Interviewer: A tryptophan stands out at one end of this site, on a helix it shares with leucines and arginines. The target is a MarR-type helix-turn-helix protein from Propionibacteriaceae, with this sequence: MTEDSTVWLDNHWLDDHQQRVWRLWLEVSTTLPAILNRQLSRDSQLSVQDFEVLVRLSETDGGEMRVVALAERMRWERSRLSHHLTRMEKRGLIERRVCCSDGRGAIIHLTNPGMAALRQAAPGHAALVRRIVFGGLNRGHLDELEAFLSRIRQSLAKEDNANPADLS

The starting design is a 74-residue minibinder: PPRFRRLTPEEERLLRRKLKEYYAEIYREDGVDEELAEDNGEYMADHILDHLEAFGSYYGADELDALLDFFRRR

The two are predicted to dock like this:
């Protein structure tokens, strides 16, 4: 049973080099958030998730966003995000305002203390990302990385479009 | 090629609790506020378990067993 599943995977699985690269990708994707969270919390008393909310709000003209839209951009389940935003509001980083136009949910507004926290945190966070992700890369490496990631992004977009019924 | 396996519900509950405690303690030792340390610990546990749920079949059973053994001793 389990061994039969393993044998099936061996016959239809990645080759050895692909497996090594795939495993590195998975390892990096797990490890990087741990390093970033430790740096942000130690240096700025923010989580990576706090930082992402603050960044996304700061990118809007009014510093505001509907909870539903923010959840979609962060790819979070809405109740999970709402719980997180309540804790951020308690810390004064954001505030919740009722949307009156359609009666749906809250609008999240970036506060002045939230913007200040973002501005305090951003330089050190960017420096860490620059050092650990981009350190030692030359322009040729960056060009290849960009091409690689762009091809994957395009393939992912095609998969989403090819299977819209799964979303219905 | 390694055999893949899934966490049992008991193993998942243990790992979630231990991962949360593990990361929260790291943050406390860094001087992070207690509420934030607990929240970040919970996030890291969720992140890792979501990763294992989605991609666990890409890991060998030995790797999963080693992870569990690490936390059982703590």
């Amino acid at each position: 049973m389990t061994e039969d599943s393993t044998v099936w995977l061996d016959n239809h699985w990645l080759d050895d080099h692909q497996q090594r690269v795939w495993r590195l990708w998975l390892e990096v994707s797990t490890t990087l958030p741990a390093i970033l969270n430790r740096q942000l919390s130690r240096d700025s008393q923010l989580s990576v998730q706090d930082f992402e909310v603050l960044v996304r709000l700061s990118e809007t003209d009014g510093g505001e966003m509907r909870v539903v839209a923010l959840a979609e951009r962060m790819r979070w389940e809405r109740s999970r995000l709402s719980h997180h935003l309540t804790r951020m509001e308690k810390r004064g980083l954001i505030e919740r305002r009722v949307c009156c136009s359609d009666g749906r949910g809250a609008i999240i507004h970036l506060t002045n203390p939230g913007m200040a926290a973002l501005r305090q945190a951003a330089p050190g966070h960017a420096a860490l990302v620059r050092r650990i992700v981009f350190g030692g890369l030359n322009r040729g490496h960056l060009d290849e990385l960009e091409a690689f990631l762009s091809r994957i992004r395009q393939s992912l977009a095609k998969e989403d479009n090819a299977n819209p019924a799964d979303l219905s | 090629p390694p055999r893949f396996r899934r966490l049992t519900p008991e193993e998942e509950r243990l790992l979630r609790r231990k991962l949360k405690e593990y990361y929260a303690e790291i943050y406390r030792e860094d001087g992070v506020d207690e509420e934030l340390a607990e929240d970040n610990g919970e996030y890291m546990a969720d992140h890792i378990l979501d990763h294992l749920e989605a991609f666990g079949s890409y890991y060998g059973a030995d790797e999963l067993d080693a992870l569990l053994d690490f936390f059982r001793r703590r």

How do they meet?

Designer: The binder's second helix runs from that tryptophan, the target's W22, past L26, T30 and A34 toward Q49 and R87. Its first helix meets the target's R38 and R42. Every structure and binding change here is computed from a model, and none is measured.

Interviewer: Take the binder mutant F4→Y/H51→Y/Y59→G. What happens?

Designer: Computed binding goes down. Originally, H51 hydrogen-bonds to the target's T30 and lies against L26, Y59 covers R23 and L26, and F4 only grazes T6. The mutant has no reliable placement, so the cause is unclear and the starting design stays.

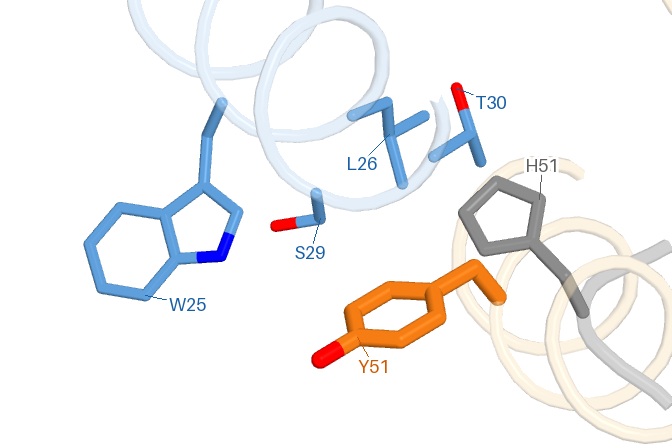
H51→Y near the target's L26 and T30, with the old side chain gray, the new one orange and target residues blue. Throughout, dashed lines are the polar contacts of just the one model drawn; the text follows the consensus of the predictions, so the two can differ.

Interviewer: And D39→Q/H47→L/H51→Y, all in the second helix?

Designer: The modelled interface improves, and this becomes the working design. Q39 replaces a salt bridge to the target's R87 with a hydrogen bond. L47 gives up histidine's hydrogen bond to the S29 backbone and settles against T30, while Y51 covers L26 and T30. Greasier side chains plausibly suit this fairly nonpolar stretch. The binder also shifts, loosening its packing against R38 while its Y27 and N40 gain hydrogen bonds to N37, so no single change can take the credit.

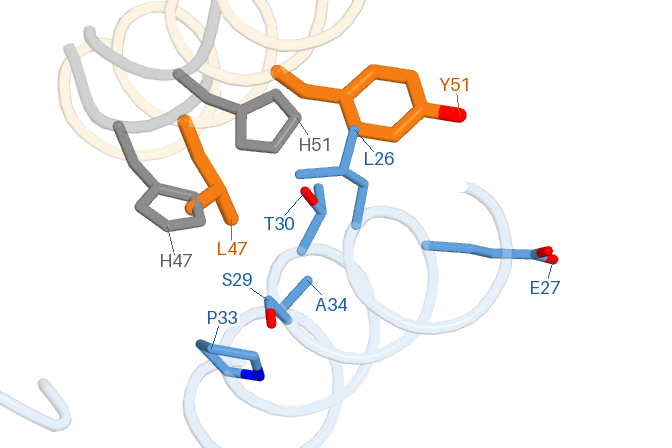
H51→Y and H47→L beside the target's L26, T30, P33 and A34.

Interviewer: What about Y27→H/Y43→L/Y51→W?

Designer: Computed binding goes down sharply, so the tyrosines stay. In the first helix, H27 keeps the target's R38 but loses S41 and the hydrogen bond to N37. Y43 lay against N37, V48 and Q49, whereas L43 hardly reaches Q49. W51 retains L26 and T30, though the binder's L47 leaves T30. The shorter side chains at 27 and 43 may simply lack reach.

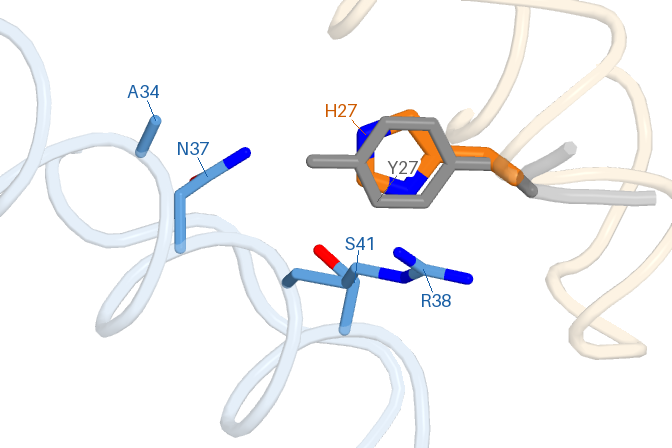
Y27→H beside the target's N37, R38 and S41.

Interviewer: How does F4→Y/F55→L fare?

Designer: It is predicted to boost binding, and both changes carry forward. Position 4, in the opening loop, has no lasting contact either way. L55 keeps the target's L26 but releases R23. Nearby, the binder's Y51 gains E27 and its Y58 loses W22. These trades don't clearly explain the gain.

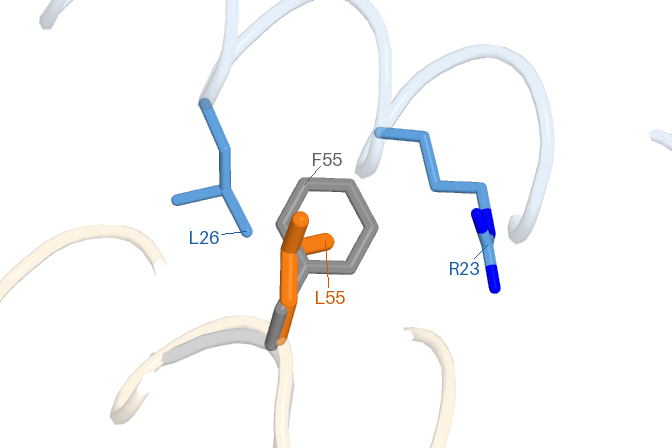
F55→L beside the target's R23 and L26.

Interviewer: Next is Y59→G/L64→I/R73→E.

Designer: Computed binding goes up, giving a new working design. Y59, in the loop after the second helix, only brushed the target's R23, whereas G59 hydrogen-bonds to it through the backbone. The binder's Y58 gains L14, W22 and a backbone hydrogen bond to Q19, although L55 leaves L26. Glycine may let the loop sit closer. Positions 64 and 73, in the third helix, make no steady contact but could matter indirectly.

Both Y4 and G59, like Y51, were in the first mutant, so a change's effect appears to depend on its surroundings.

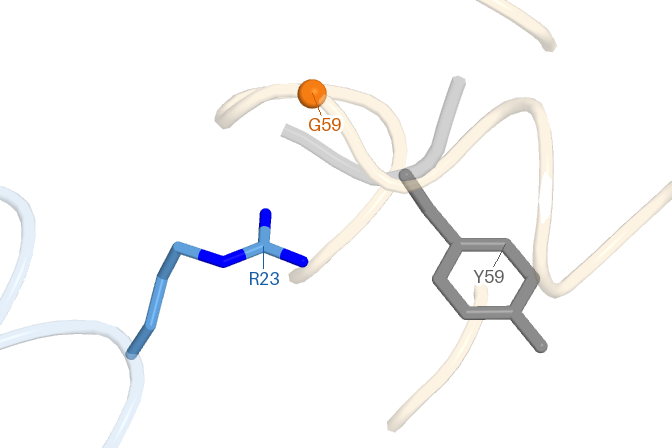
Y59→G beside the target's R23.

Interviewer: What does V32→Y/L36→Y/L47→Q do?

Designer: The modelled interface deteriorates badly, and the mutant is dropped. The binder's loop residue V32 rested on the target's S41, L36 nestled among S41, Q45 and L46, and L47 covered T30 and A34. The rings may crowd their site and glutamine may be too polar, but the model cannot place this mutant with confidence.

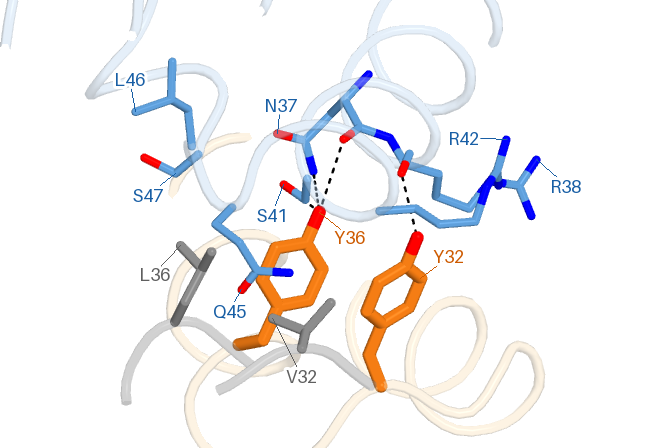
L36→Y and V32→Y near the target's S41, Q45 and L46.

Interviewer: And V32→Q/Y43→D/G59→F?

Designer: This is predicted to be strongly deleterious and is set aside, with no dependable pose to inspect. It alters the binder's contacts with S41, the N37/V48/Q49 patch and R23 all at once. Aspartate offers little of Y43's broad surface, and phenylalanine could restrict the loop at 59.

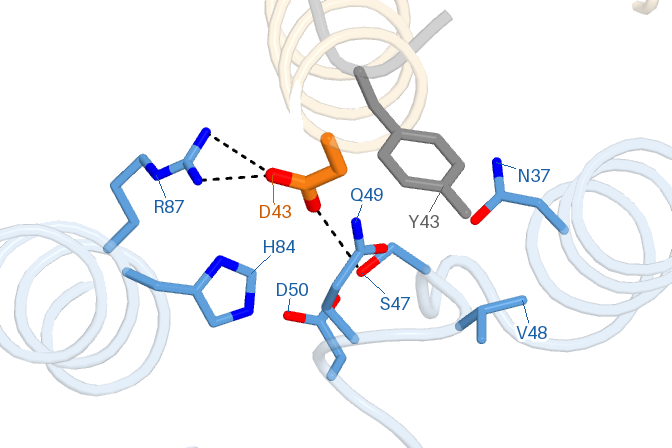
Y43→D near the target's N37, V48, Q49 and D50.

Interviewer: What comes of I26→L/V32→F/L36→N?

Designer: Computed binding goes down steeply, leaving the working design in place. The binder's I26 scarcely met the target's R38, so I suspect the other changes, which put a ring by S41 and a short polar group by L46. The mutant's placement is too uncertain to confirm that.

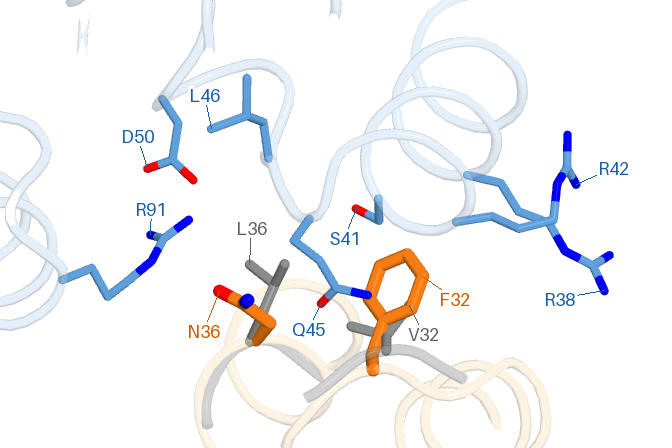
V32→F and L36→N, laid onto the earlier design's pose, near the target's S41, Q45 and L46.

Interviewer: How about E29→R/E35→D?

Designer: The pair is predicted to be about neutral and is not kept. Position 29, in the first helix, has no steady contact with either charge. Shortening E35, in the second, removes only a glancing touch on the target's R87.

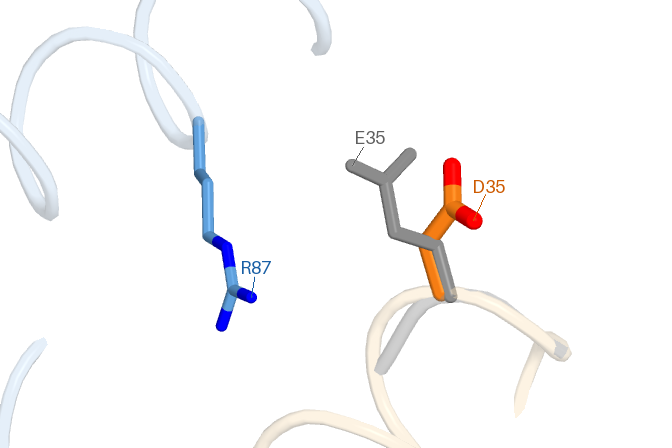
E35→D near the target's R87.

Interviewer: And E35→K/A54→L?

Designer: That is predicted to diminish binding, so neither is adopted. K35 makes no lasting contact, and its positive charge may be unwelcome near the target's R87. L54 lies against L26 just as alanine did, but the binder's Y58 loses L14, perhaps nudged by the extra bulk.

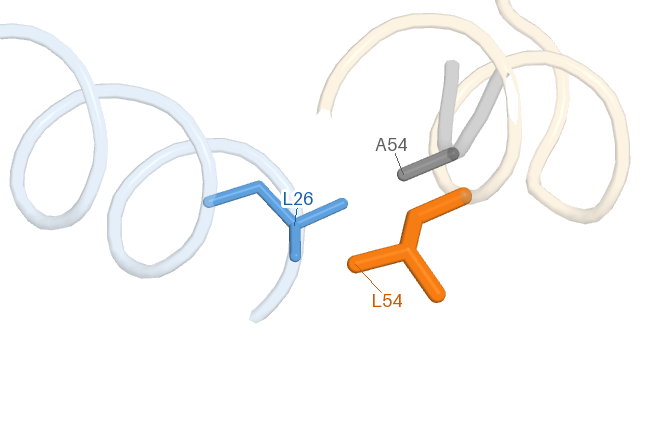
A54→L beside the target's L26.

Interviewer: What happens with N40→Y/Y43→F/L55→F?

Designer: The modelled interface deteriorates severely, and the working design stands. The binder's N40 hydrogen-bonded to the target's N37 and S41, which a bulky tyrosine is unlikely to reproduce. F43 lacks the hydroxyl, and F55 restores a ring near R23. With no trustworthy pose, these effects cannot be separated.

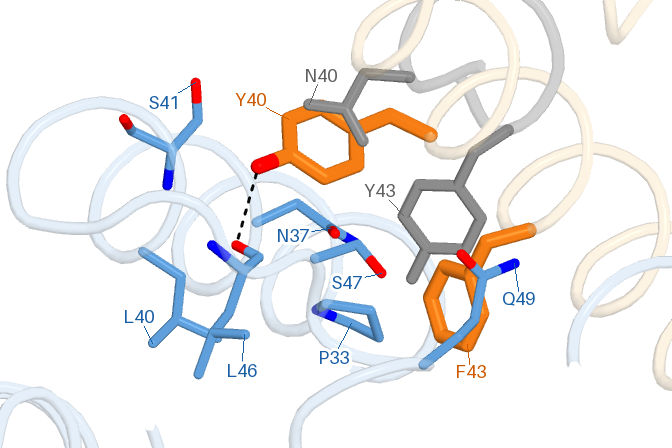
N40→Y and Y43→F near the target's N37, S41 and Q49.

Interviewer: Then E35→Y/E42→L/A54→V?

Designer: Computed binding goes down a long way, and the mutant is discarded without a settled pose. Both glutamates only skimmed the target's R87, so their contacts explain little, though their charge may help. Valine is also larger than the alanine facing L26, and less comfortable in a helix.

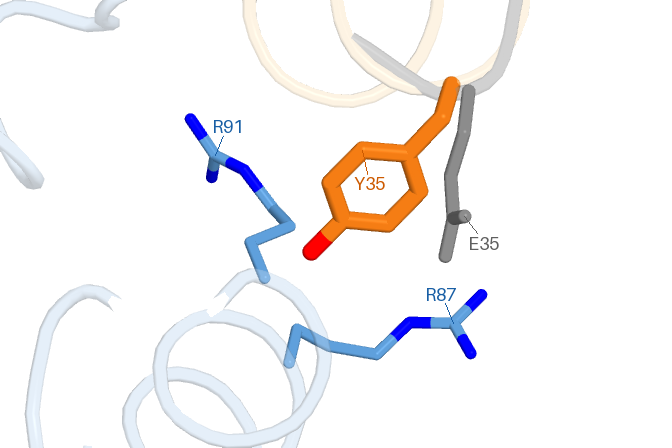
E35→Y near the target's R87 and R91.

Interviewer: What is the effect of Y4→F/Y58→L?

Designer: Computed binding hardly moves, so both tyrosines remain. F4 just brushes the target's W13. L58 loses L14 but keeps W22 and the backbone hydrogen bonds to Q19 and R23, suggesting that the ring is dispensable here.

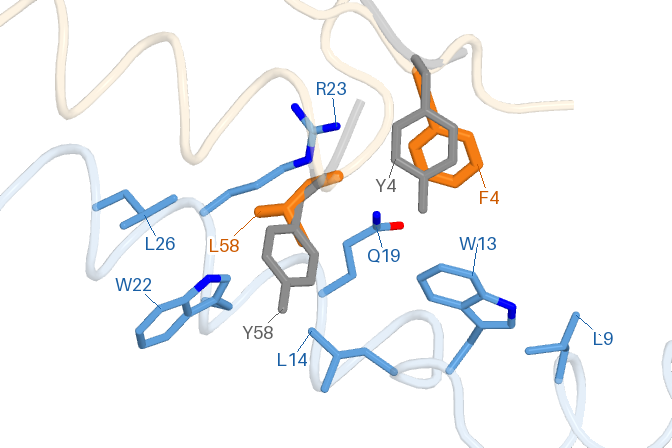
Y58→L and Y4→F near the target's W13, L14, Q19, W22 and R23.

Interviewer: And Y43→E/A54→R/E63→M?

Designer: It is predicted to diminish binding greatly and is not retained. E43 forms salt bridges with the target's R80 and R87 but abandons N37 and V48. R54 leaves L26, and M63, in the third helix, loses the salt bridge to R23. The binder's Y27 also loses its hydrogen bond to N37. The new charge pairs apparently cannot repay these losses.

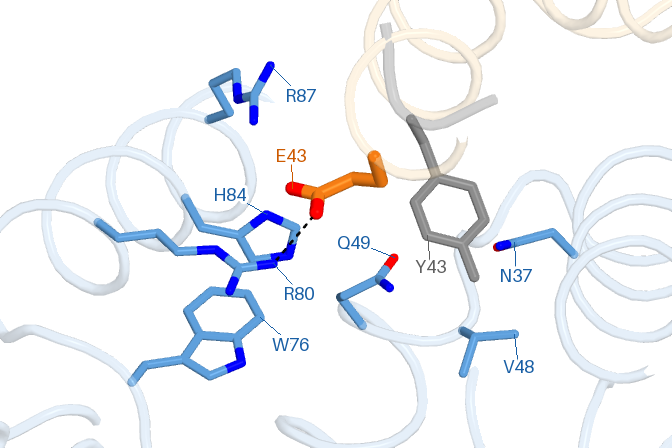
Y43→E among the target's N37, V48, Q49, R80 and R87.

Interviewer: How does Q39→E/Y51→F/L55→E turn out?

Designer: The modelled interface deteriorates, so the working design is unchanged. E39 gains a salt bridge to the target's R87 and a hydrogen bond to H84, but sits near the like-charged D50, a repulsion glutamine would avoid. F51 preserves the L26 and T30 contacts. E55 only skims R23, where leucine packed, and the binder's Y43 loses V48.

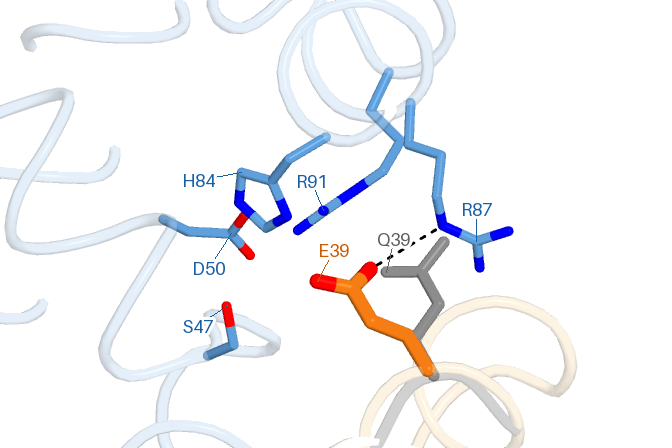
Q39→E near the target's D50, H84 and R87.

Interviewer: What about L36→F/L47→A/G60→S?

Designer: The prediction is strongly deleterious, and the mutant is dropped. Phenylalanine may fit poorly among the target's S41, Q45 and L46, while alanine may fall short of T30 and A34. G60, at the start of the third helix, made only faint contact with R23. The pose is unresolved, so these remain inferences.

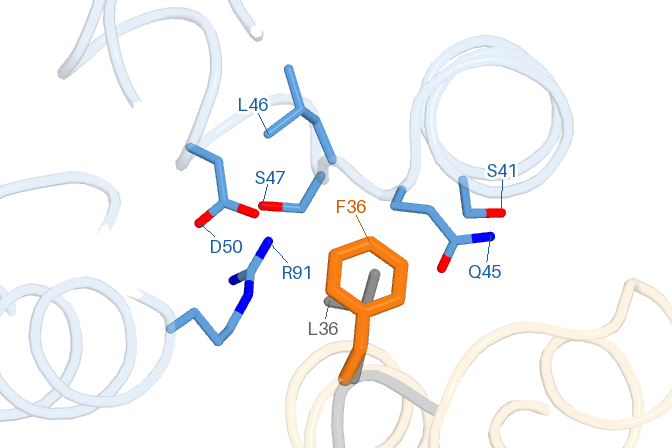
L36→F near the target's S41, Q45 and L46.

Interviewer: And E35→Y/E42→M/G60→T?

Designer: Computed binding goes down markedly, and none is kept. Y35 hydrogen-bonds to the target's R87 and lies against it and R91, and the binder's D30 gains a salt bridge to R42. M42 and T60 lose only faint contacts. The contacts don't explain the drop, though lost negative charge or backbone freedom might.

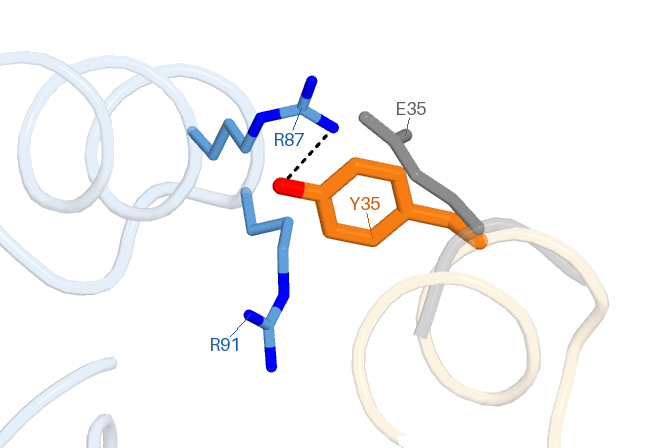
E35→Y beside the target's R87 and R91.

Interviewer: Which design comes out best overall?

Designer: The one carrying F4→Y/D39→Q/H47→L/H51→Y/F55→L/Y59→G/L64→I/R73→E. Its modelled interface is confidently placed and far better than the starting one: PPRYRRLTPEEERLLRRKLKEYYAEIYREDGVDEELAEQNGEYMADLILDYLEALGSYGGADEIDALLDFFRER

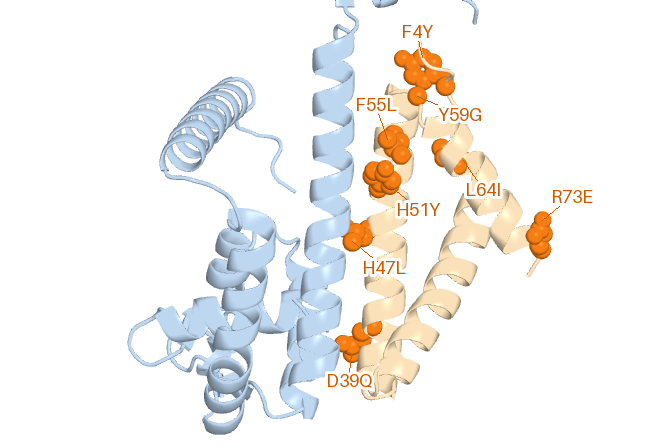
The final complex, with the target pale blue, the binder pale orange and side chains that differ from the start as orange spheres.

Interviewer: So what does this target want from a binder?

Designer: The predictions favor a helix that presents nonpolar surface to the target's L26, T30 and A34, using leucine at binder position 47, an aromatic ring at 51 and a small alanine at 54. Toward W22 and R23, they favor leucine at 55, tyrosine or leucine at 58, glycine at 59 and 60, and a glutamate at 63 to pair with R23.

Around the target's N37 and S41, they favor hydrogen bonds from the binder's Y27 and N40, broad packing from Y43, and compact aliphatic side chains at 32 and 36. The binder's D30 pairs with R38, while neutral Q39 suits R87 with D50 so close.

Most changes come in groups, so individual preferences are tentative. Still, the predictions argue against rings at 32, 36 or 40, replacing Y43, enlarging A54, stripping negative charge from around 35 and 42, and trading established packing for new salt bridges.